Designing a minibinder against a TIGR03086 family protein

A protein surface that mixes charged and greasy groups sets a binder a chemical problem. Covering a hydrophobic side chain is usually favorable, but covering a charged one strips away water that something must replace. The site considered here, on a TIGR03086 family protein from Actinomycetes, is such a mixture, with acidic residues and histidines lying among leucines and tryptophans.

Target sequence: MSTTGLSARDLLPTAAKEFGSRVLDIPDDAWDRPTPCSEWTVRDLVGHLVVEHLWAVPLLEGATTAEVGARFDGDVLNANPQKSWTLAINDSMDAWAVAGADDTVQLSSGERPVDEYAEEMLLDLTVHAWDLARGAGLSEDLDDDVVAHVLAYARAHEHELTRSGLFHDPVHADSQDPQARLLALLGRRP

Starting binder, 64 residues: MTREEKLIKFIREDYPKEKGEEYVKQFRKKMEEARRKYPGKPNASQIEYRVLFHFFFHNLPKPN

In silico complex, binder last:
Amino acid sequence: MSTTGLSARDLLPTAAKEFGSRVLDIPDDAWDRPTPCSEWTVRDLVGHLVVEHLWAVPLLEGATTAEVGARFDGDVLNANPQKSWTLAINDSMDAWAVAGADDTVQLSSGERPVDEYAEEMLLDLTVHAWDLARGAGLSEDLDDDVVAHVLAYARAHEHELTRSGLFHDPVHADSQDPQARLLALLGRRP
Amino acid sequence: MTREEKLIKFIREDYPKEKGEEYVKQFRKKMEEARRKYPGKPNASQIEYRVLFHFFFHNLPKPN
Repeated sequence: MSTTGLSARDLLPTAAKEFGSRVLDIPDDAWDRPTPCSEWTVRDLVGHLVVEHLWAVPLLEGATTAEVGARFDGDVLNANPQKSWTLAINDSMDAWAVAGADDTVQLSSGERPVDEYAEEMLLDLTVHAWDLARGAGLSEDLDDDVVAHVLAYARAHEHELTRSGLFHDPVHADSQDPQARLLALLGRRP
Repeated sequence: MTREEKLIKFIREDYPKEKGEEYVKQFRKKMEEARRKYPGKPNASQIEYRVLFHFFFHNLPKPN
């Protein structure tokens, strides 16, 4: 349930702009800097998001994971990573704009509601916008409505998100600020 | 623990034994395939994370 009355699908364009504005502002010498995603440089992080948004289009169009196959394996960035991001996110947002609340995607685990897929993508965009900002030396302040929504989602799925290896173990938050609490839940120290 | 080891542990703890071992086998197979196809050092951790991320979100149903 959204804390703003907006669904995850409604918030995706805002989260995409939060991440994307940072991609466009990455200093030329920052692409090889580390990020809070411990094994990842700035370049690696942007590549991850490009892959996920390339996947979104065929999945939202009804393809199975088997039909997508190896299509997006390998290096999805090229000599111009900002252009690669822009192309992927534009296609992804177009596909999300026509997705309906009752639609599903066909994953290897089975049929999944589009709204749950949207929650996962919103989480991915939001947390990694902070990781990118920290790694590239950009503004770390994220949209309050997106943060509030994602914090509620992360708390509802805390067990699997904190134990799966996707994120570092949770750390203690001294702050009541929703962004600080979200980051701490996912093992980030702001 | 590595991210790979954490996901295997999570699967074994949160899924029924027979299904969990099936998921572990599938995950290990996908990791081995990615390592074989993309052996280069600079991209290895990113590709391994893609496998982990996709396996968690795409291949694992929610545990009961």

All structures and outcomes here come from computation, and none has been measured by experiment. The binder meets the target mainly through its first and third helices. Each variant is made from the best design so far, called the reference, and is compared with it. Mutations are always in the binder.

The first variant is K62I. Lys62, in the binder's tail, forms a salt bridge with the target's Glu116. With K62I in place, predicted binding probably falls. The variant has no reliable bound structure, so its contacts cannot be read, but isoleucine cannot pair with a carboxylate, and that may be the cost. Lys62 stays.

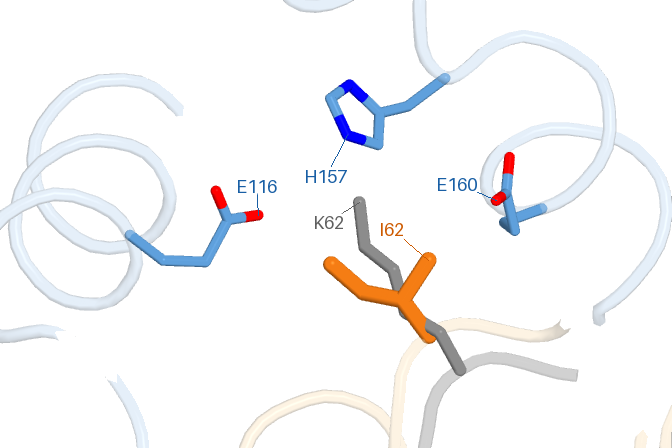
K62I near the target's Glu116, His157 and Glu160, with the old side chain in gray, the new one in orange and target residues in blue. These views use one predicted model apiece and draw its polar contacts as dashes; the discussion ignores those that don't recur across predictions.

Next is F53K, in the third helix, where Phe53 lies against the target's His48, Glu52, Asp124 and Leu166. The binder carrying F53K is predicted to outperform the reference. Lysine still touches His48, Asp124 and Leu166, and adds salt bridges to the target's Glu52 and Glu120. The likely reason is that the ring covered acidic groups without compensating them, whereas lysine offers both a hydrocarbon stem for packing and a positive tip. This variant becomes the reference.

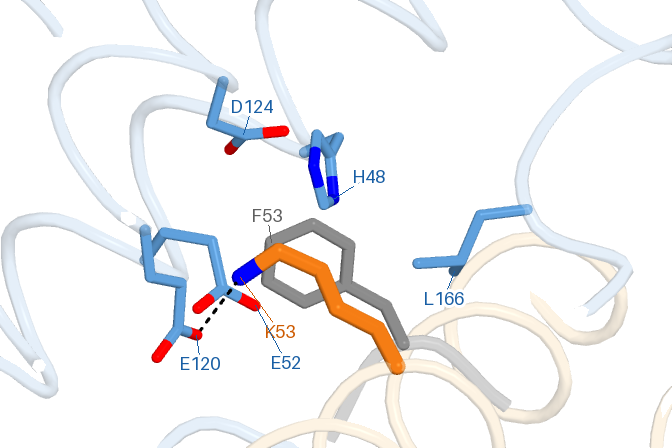
F53K among the target's His48, Glu52, Glu120, Asp124 and Leu166.

R50Q lies one helical turn away. Arg50 rests on the target's Val51 and Glu52 and pairs with its Asp73. Predicted affinity after R50Q stands far below that of the reference, and no dependable binding arrangement emerges. Glutamine is polar but shorter and neutral, which suggests that hydrogen bonding alone cannot replace arginine's reach and charge. The mutation is dropped.

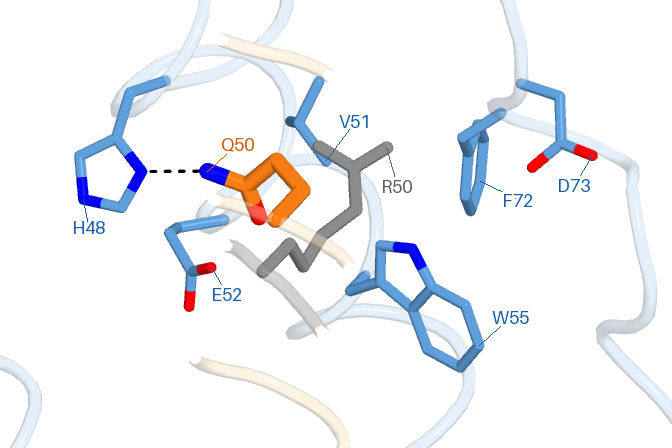
R50Q beside the target's Val51, Glu52 and Asp73.

L7W is in the first helix, where Leu7 touches the target's Ser164. With L7W in place, modelled binding falls steeply, and the binder's placement becomes uncertain. An indole may be too bulky to fit beside this target loop, though no trustworthy structure confirms a clash. Leu7 is retained.

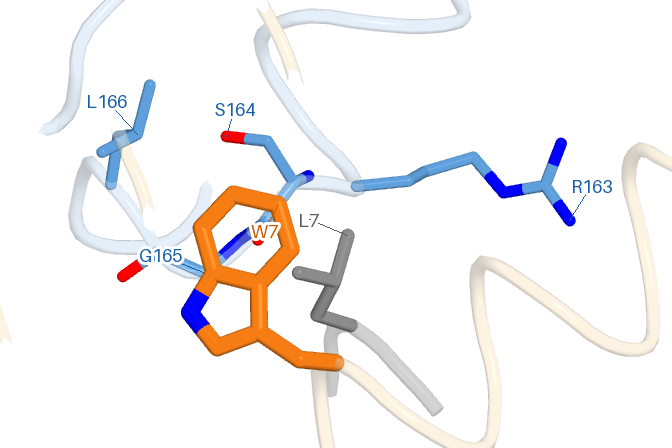
L7W, laid onto the earlier design's pose, beside the target loop from Arg163 to Leu166.

R50V returns to the arginine that contacts the target's Val51, Glu52 and Asp73. The binder carrying R50V is predicted to underperform the reference by a wide margin, and it has no convincing docked structure. Valine could in principle pack with Val51, but it offers the acids nothing. Since both a polar and a hydrophobic replacement fare badly, their shared loss of length and charge is the plausible cause. Arg50 remains.

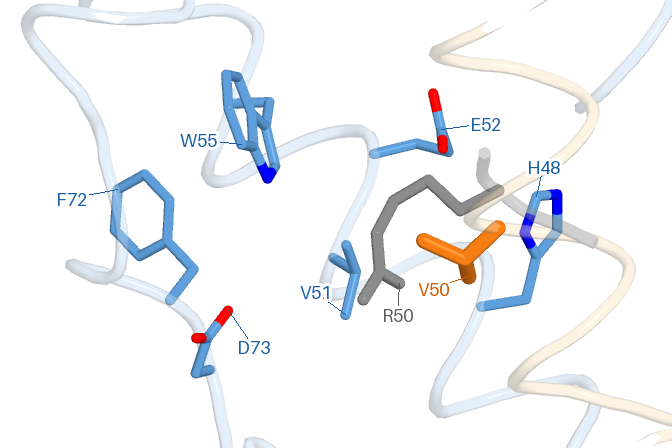
R50V near the target's Val51, Glu52, Trp55 and Asp73.

S45P falls early in the third helix, where Ser45 only grazes the target's Glu39 and Trp40. Computed affinity after S45P stands above that of the reference. Proline sits against Glu39, the binder's Arg3 now packs there too, and the backbone of its Gln46 hydrogen-bonds to Trp40, although some contacts elsewhere are lost. Proline is often tolerated in a helix's first turn, where its missing amide hydrogen is not needed, and its rigidity may steady this end against the target. S45P is carried forward.

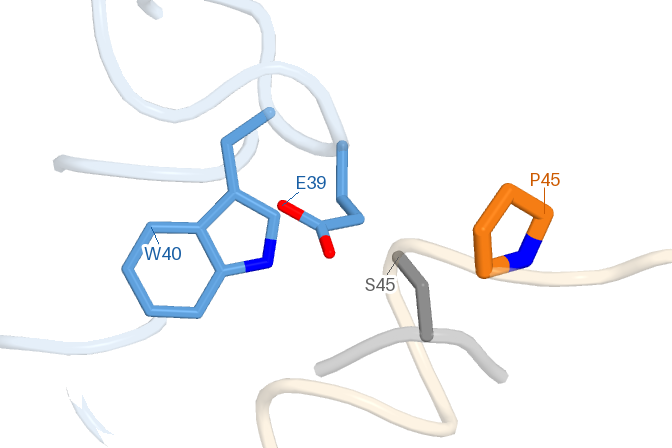
S45P next to the target's Glu39 and Trp40.

E13D shortens an acidic side chain in the first helix. In the current reference, Glu13 has no lasting contact with the target. With E13D in place, predicted binding stays about level. Aspartate just brushes the target's Arg163, apparently too lightly to matter, and the reference is unchanged.

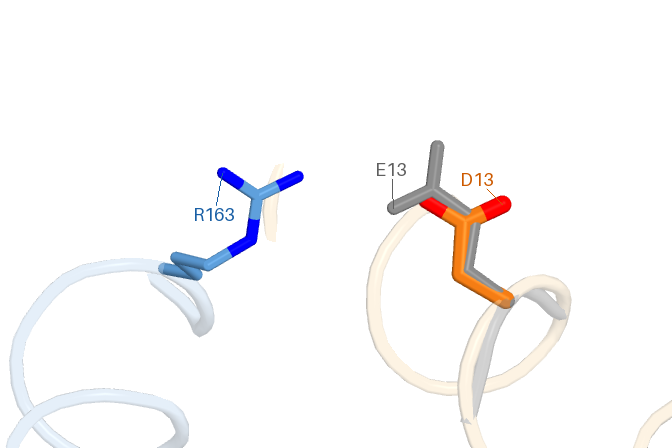
E13D near the target's Arg163.

G20A + H58Y + N59D + P63I combines several mutations. The binder's Gly20 and Pro63 make no persistent target contacts. Its His58 hydrogen-bonds to the target's Glu52 and lies against Trp55 and Tyr117, and its Asn59 hydrogen-bonds to the target's Ser108. The binder carrying this set is predicted to outperform the reference.

Tyr58 keeps the hydrogen bond to Glu52, packs against the target's Glu52, Leu59, Leu107 and Tyr117, and hydrogen-bonds through its backbone to Ser109. Asp59 still bonds to Ser108, while Ala20 and Ile63 stay out of steady contact. A larger ring with a polar tip plausibly suits this partly hydrophobic patch, but no single mutation can be credited; alanine, for example, might stabilize the second helix. The whole set enters the reference.

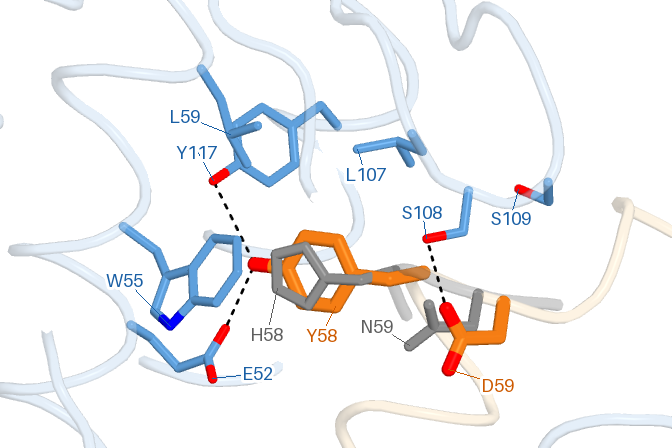
H58Y + N59D among the target's Glu52, Trp55, Leu59, Leu107, Ser108, Ser109 and Tyr117.

K19E reverses a charge in the second helix, where Lys19 is out of regular contact with the target. Predicted affinity after K19E stands roughly level with that of the reference. Glutamate does not engage the target either, so this charge seems too remote to count. The mutation is not kept.

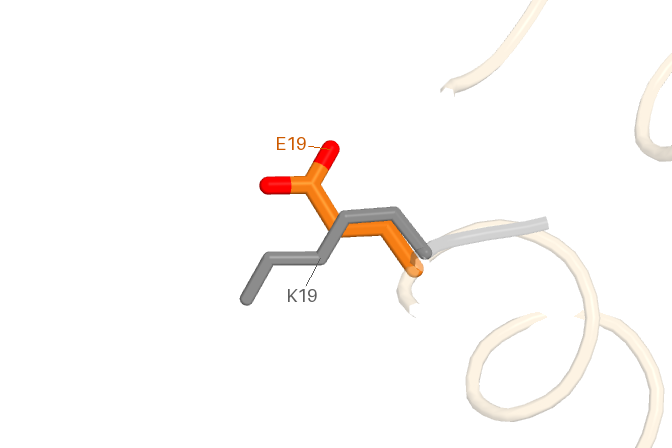
K19E, with no target residue close enough to be drawn.

L52W is in the third helix, where the binder's Leu52 rests on the target's Leu166. With L52W in place, computed binding falls sharply. Tryptophan touches the target's Ser164 and Gly165 as well as Leu166, but the binder's first helix loses the contacts from Lys6 to Asp169 and from Leu7 to Ser164, along with the packing of Asp14 on His159. The ring probably crowds that helix away from the target, so a local gain in contact is paid for elsewhere. Leu52 stays.

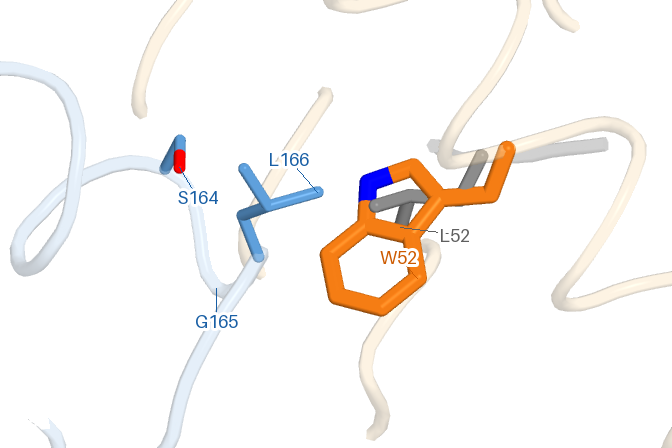
L52W against the target's Ser164, Gly165 and Leu166.

The next variant is K6D + F10H + K37L + D59V. The binder's Lys6 touches the target's Gly165 and pairs with Asp169, and Phe10 covers Glu160, Arg163 and Ser164. Its Lys37 pairs with the target's Asp73, and Asp59 bonds to Ser108. The binder carrying these mutations is predicted to underperform the reference greatly.

The binder shifts on the target. Asp6 now lies near the like charge of Asp169, and Leu37 and Val59 make no stable contacts. His10 hydrogen-bonds to the target's Thr162, Arg163 and Asp169, but no longer packs on Glu160 or Ser164. Repulsion and lost salt bridges probably contribute, though the effects cannot be separated. None of the set is kept.

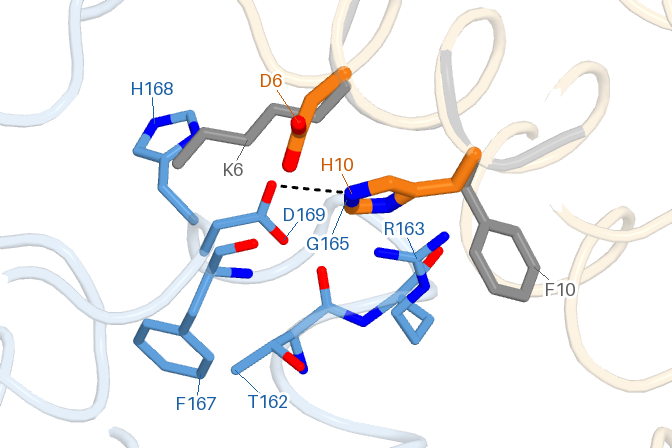
K6D + F10H near the target's Thr162, Arg163, Gly165 and Asp169, with the old binder laid onto the new pose.

R3V + F10Q + K37H + K53N also spans the interface. The binder's Arg3 pairs with the target's Glu39 and hydrogen-bonds to the backbone of Gly165 and Leu166, while Phe10 and Lys37 sit as just described. In this reference, Lys53 packs on the target's Trp40, His48 and Leu166, pairs with Asp124 and hydrogen-bonds to His128. Modelled affinity after these mutations stands far below that of the reference, with no credible bound structure. Removing so much positive charge opposite acidic residues is a likely cause, but the loss of the Phe10 ring may share the blame. The set is discarded.

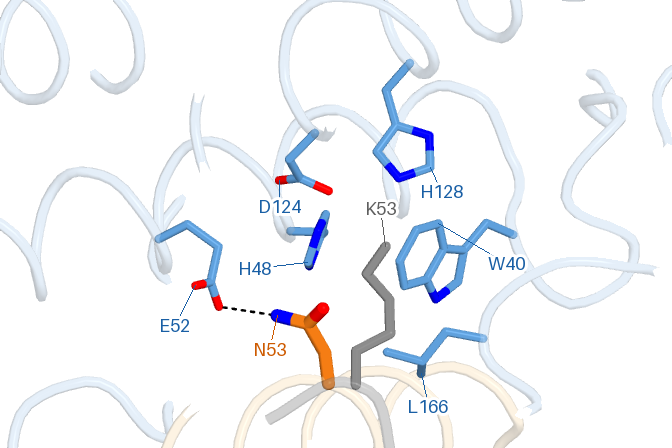
K53N among the target's Trp40, His48, Glu52, Asp124, His128 and Leu166.

D59N restores the binder's original residue where Asp59 hydrogen-bonds to the target's Ser108. With D59N in place, predicted binding stays about level. Asparagine packs against Ser108 instead. This isolates one member of the earlier combination and suggests that N59D contributed little to its gain. The reference keeps Asp59.

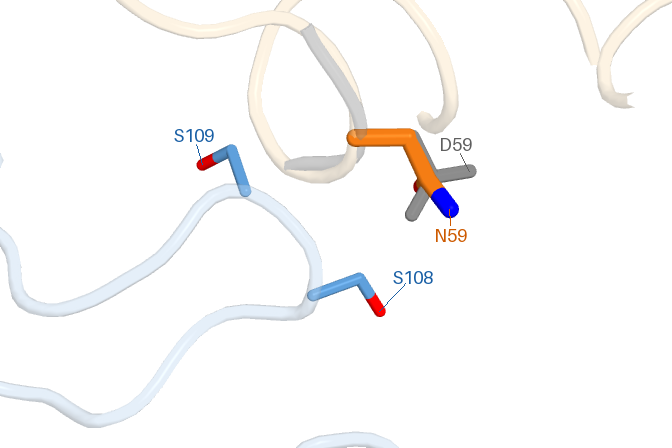
D59N beside the target's Ser108 and Ser109.

Y58T changes the neighboring binder residue, whose ring bonds to the target's Glu52 and lies against its Leu59, Leu107 and Tyr117. The binder carrying Y58T is predicted to fall far short of the reference, and cannot be placed with confidence. Threonine has a hydroxyl but probably lacks the reach and surface that either histidine or tyrosine supplies. This supports a ring here, without proving that H58Y caused the earlier gain. Tyr58 is retained.

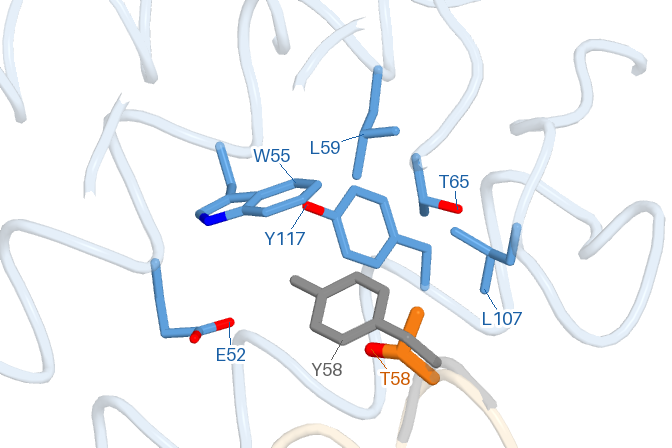
Y58T, laid onto the earlier design's pose, near the target's Glu52, Trp55, Leu59, Leu107 and Tyr117.

K53M replaces the lysine that packs on the target's Trp40, His48 and Leu166 and bonds to Asp124 and His128. Expected affinity after K53M stands far below that of the reference. Methionine packs on His48, Glu52 and Leu166, but the salt bridge and hydrogen bond are gone. Because it resembles lysine in length and flexibility, the result points to the charged tip as what matters, in agreement with the comparison to phenylalanine. Lys53 stays.

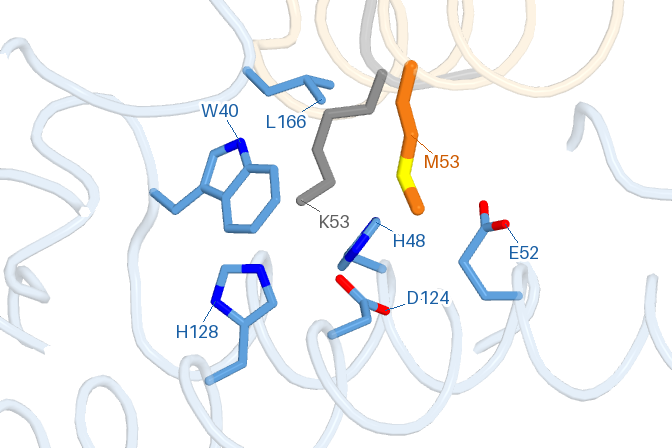
K53M among the target's Trp40, His48, Glu52, Asp124, His128 and Leu166.

The best design overall carries G20A + S45P + F53K + H58Y + N59D + P63I. It is predicted to bind far better than the starting binder, and its interface is modelled with confidence.

Final sequence: MTREEKLIKFIREDYPKEKAEEYVKQFRKKMEEARRKYPGKPNAPQIEYRVLKHFFFYDLPKIN

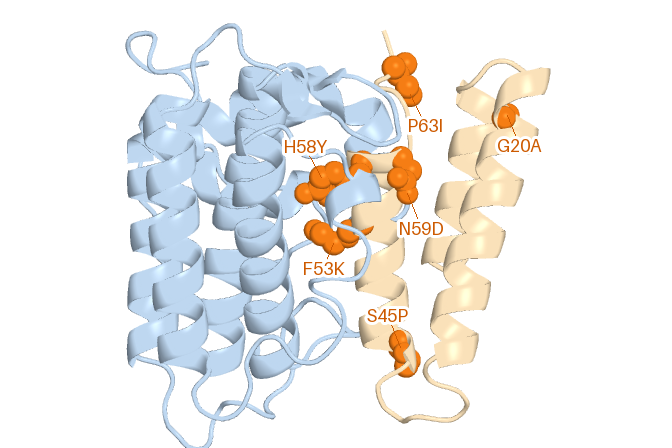
The final complex, with the target in pale blue, the binder in pale orange and side chains that differ from the start as orange spheres.

For this target, the predictions favor positive charge facing the acidic residues. The clearest case is lysine at binder position 53, reaching toward the target's Asp124 and His128. Arginine is favored at 50, although it shows no steady contact in the final model, and lysine probably at 62, beside the target's Glu116. The binder's Arg3, Lys6 and Lys37 also form salt bridges, but were changed only in combinations.

The predictions also favor proline at binder position 45 and a ring with a polar group at 58, against the target's Glu52, Leu107 and Tyr117. Around the target loop from Ser164 to Leu166, leucines suit binder positions 7 and 52, alongside the packing of the binder's Phe10, Phe56 and Phe57. Positions 13, 19 and 59 tolerate the polar exchanges tried singly. The changes to avoid are neutral side chains at 50 or 53, a small one at 58, tryptophan at 7 or 52, and probably an acid facing the target's Asp169.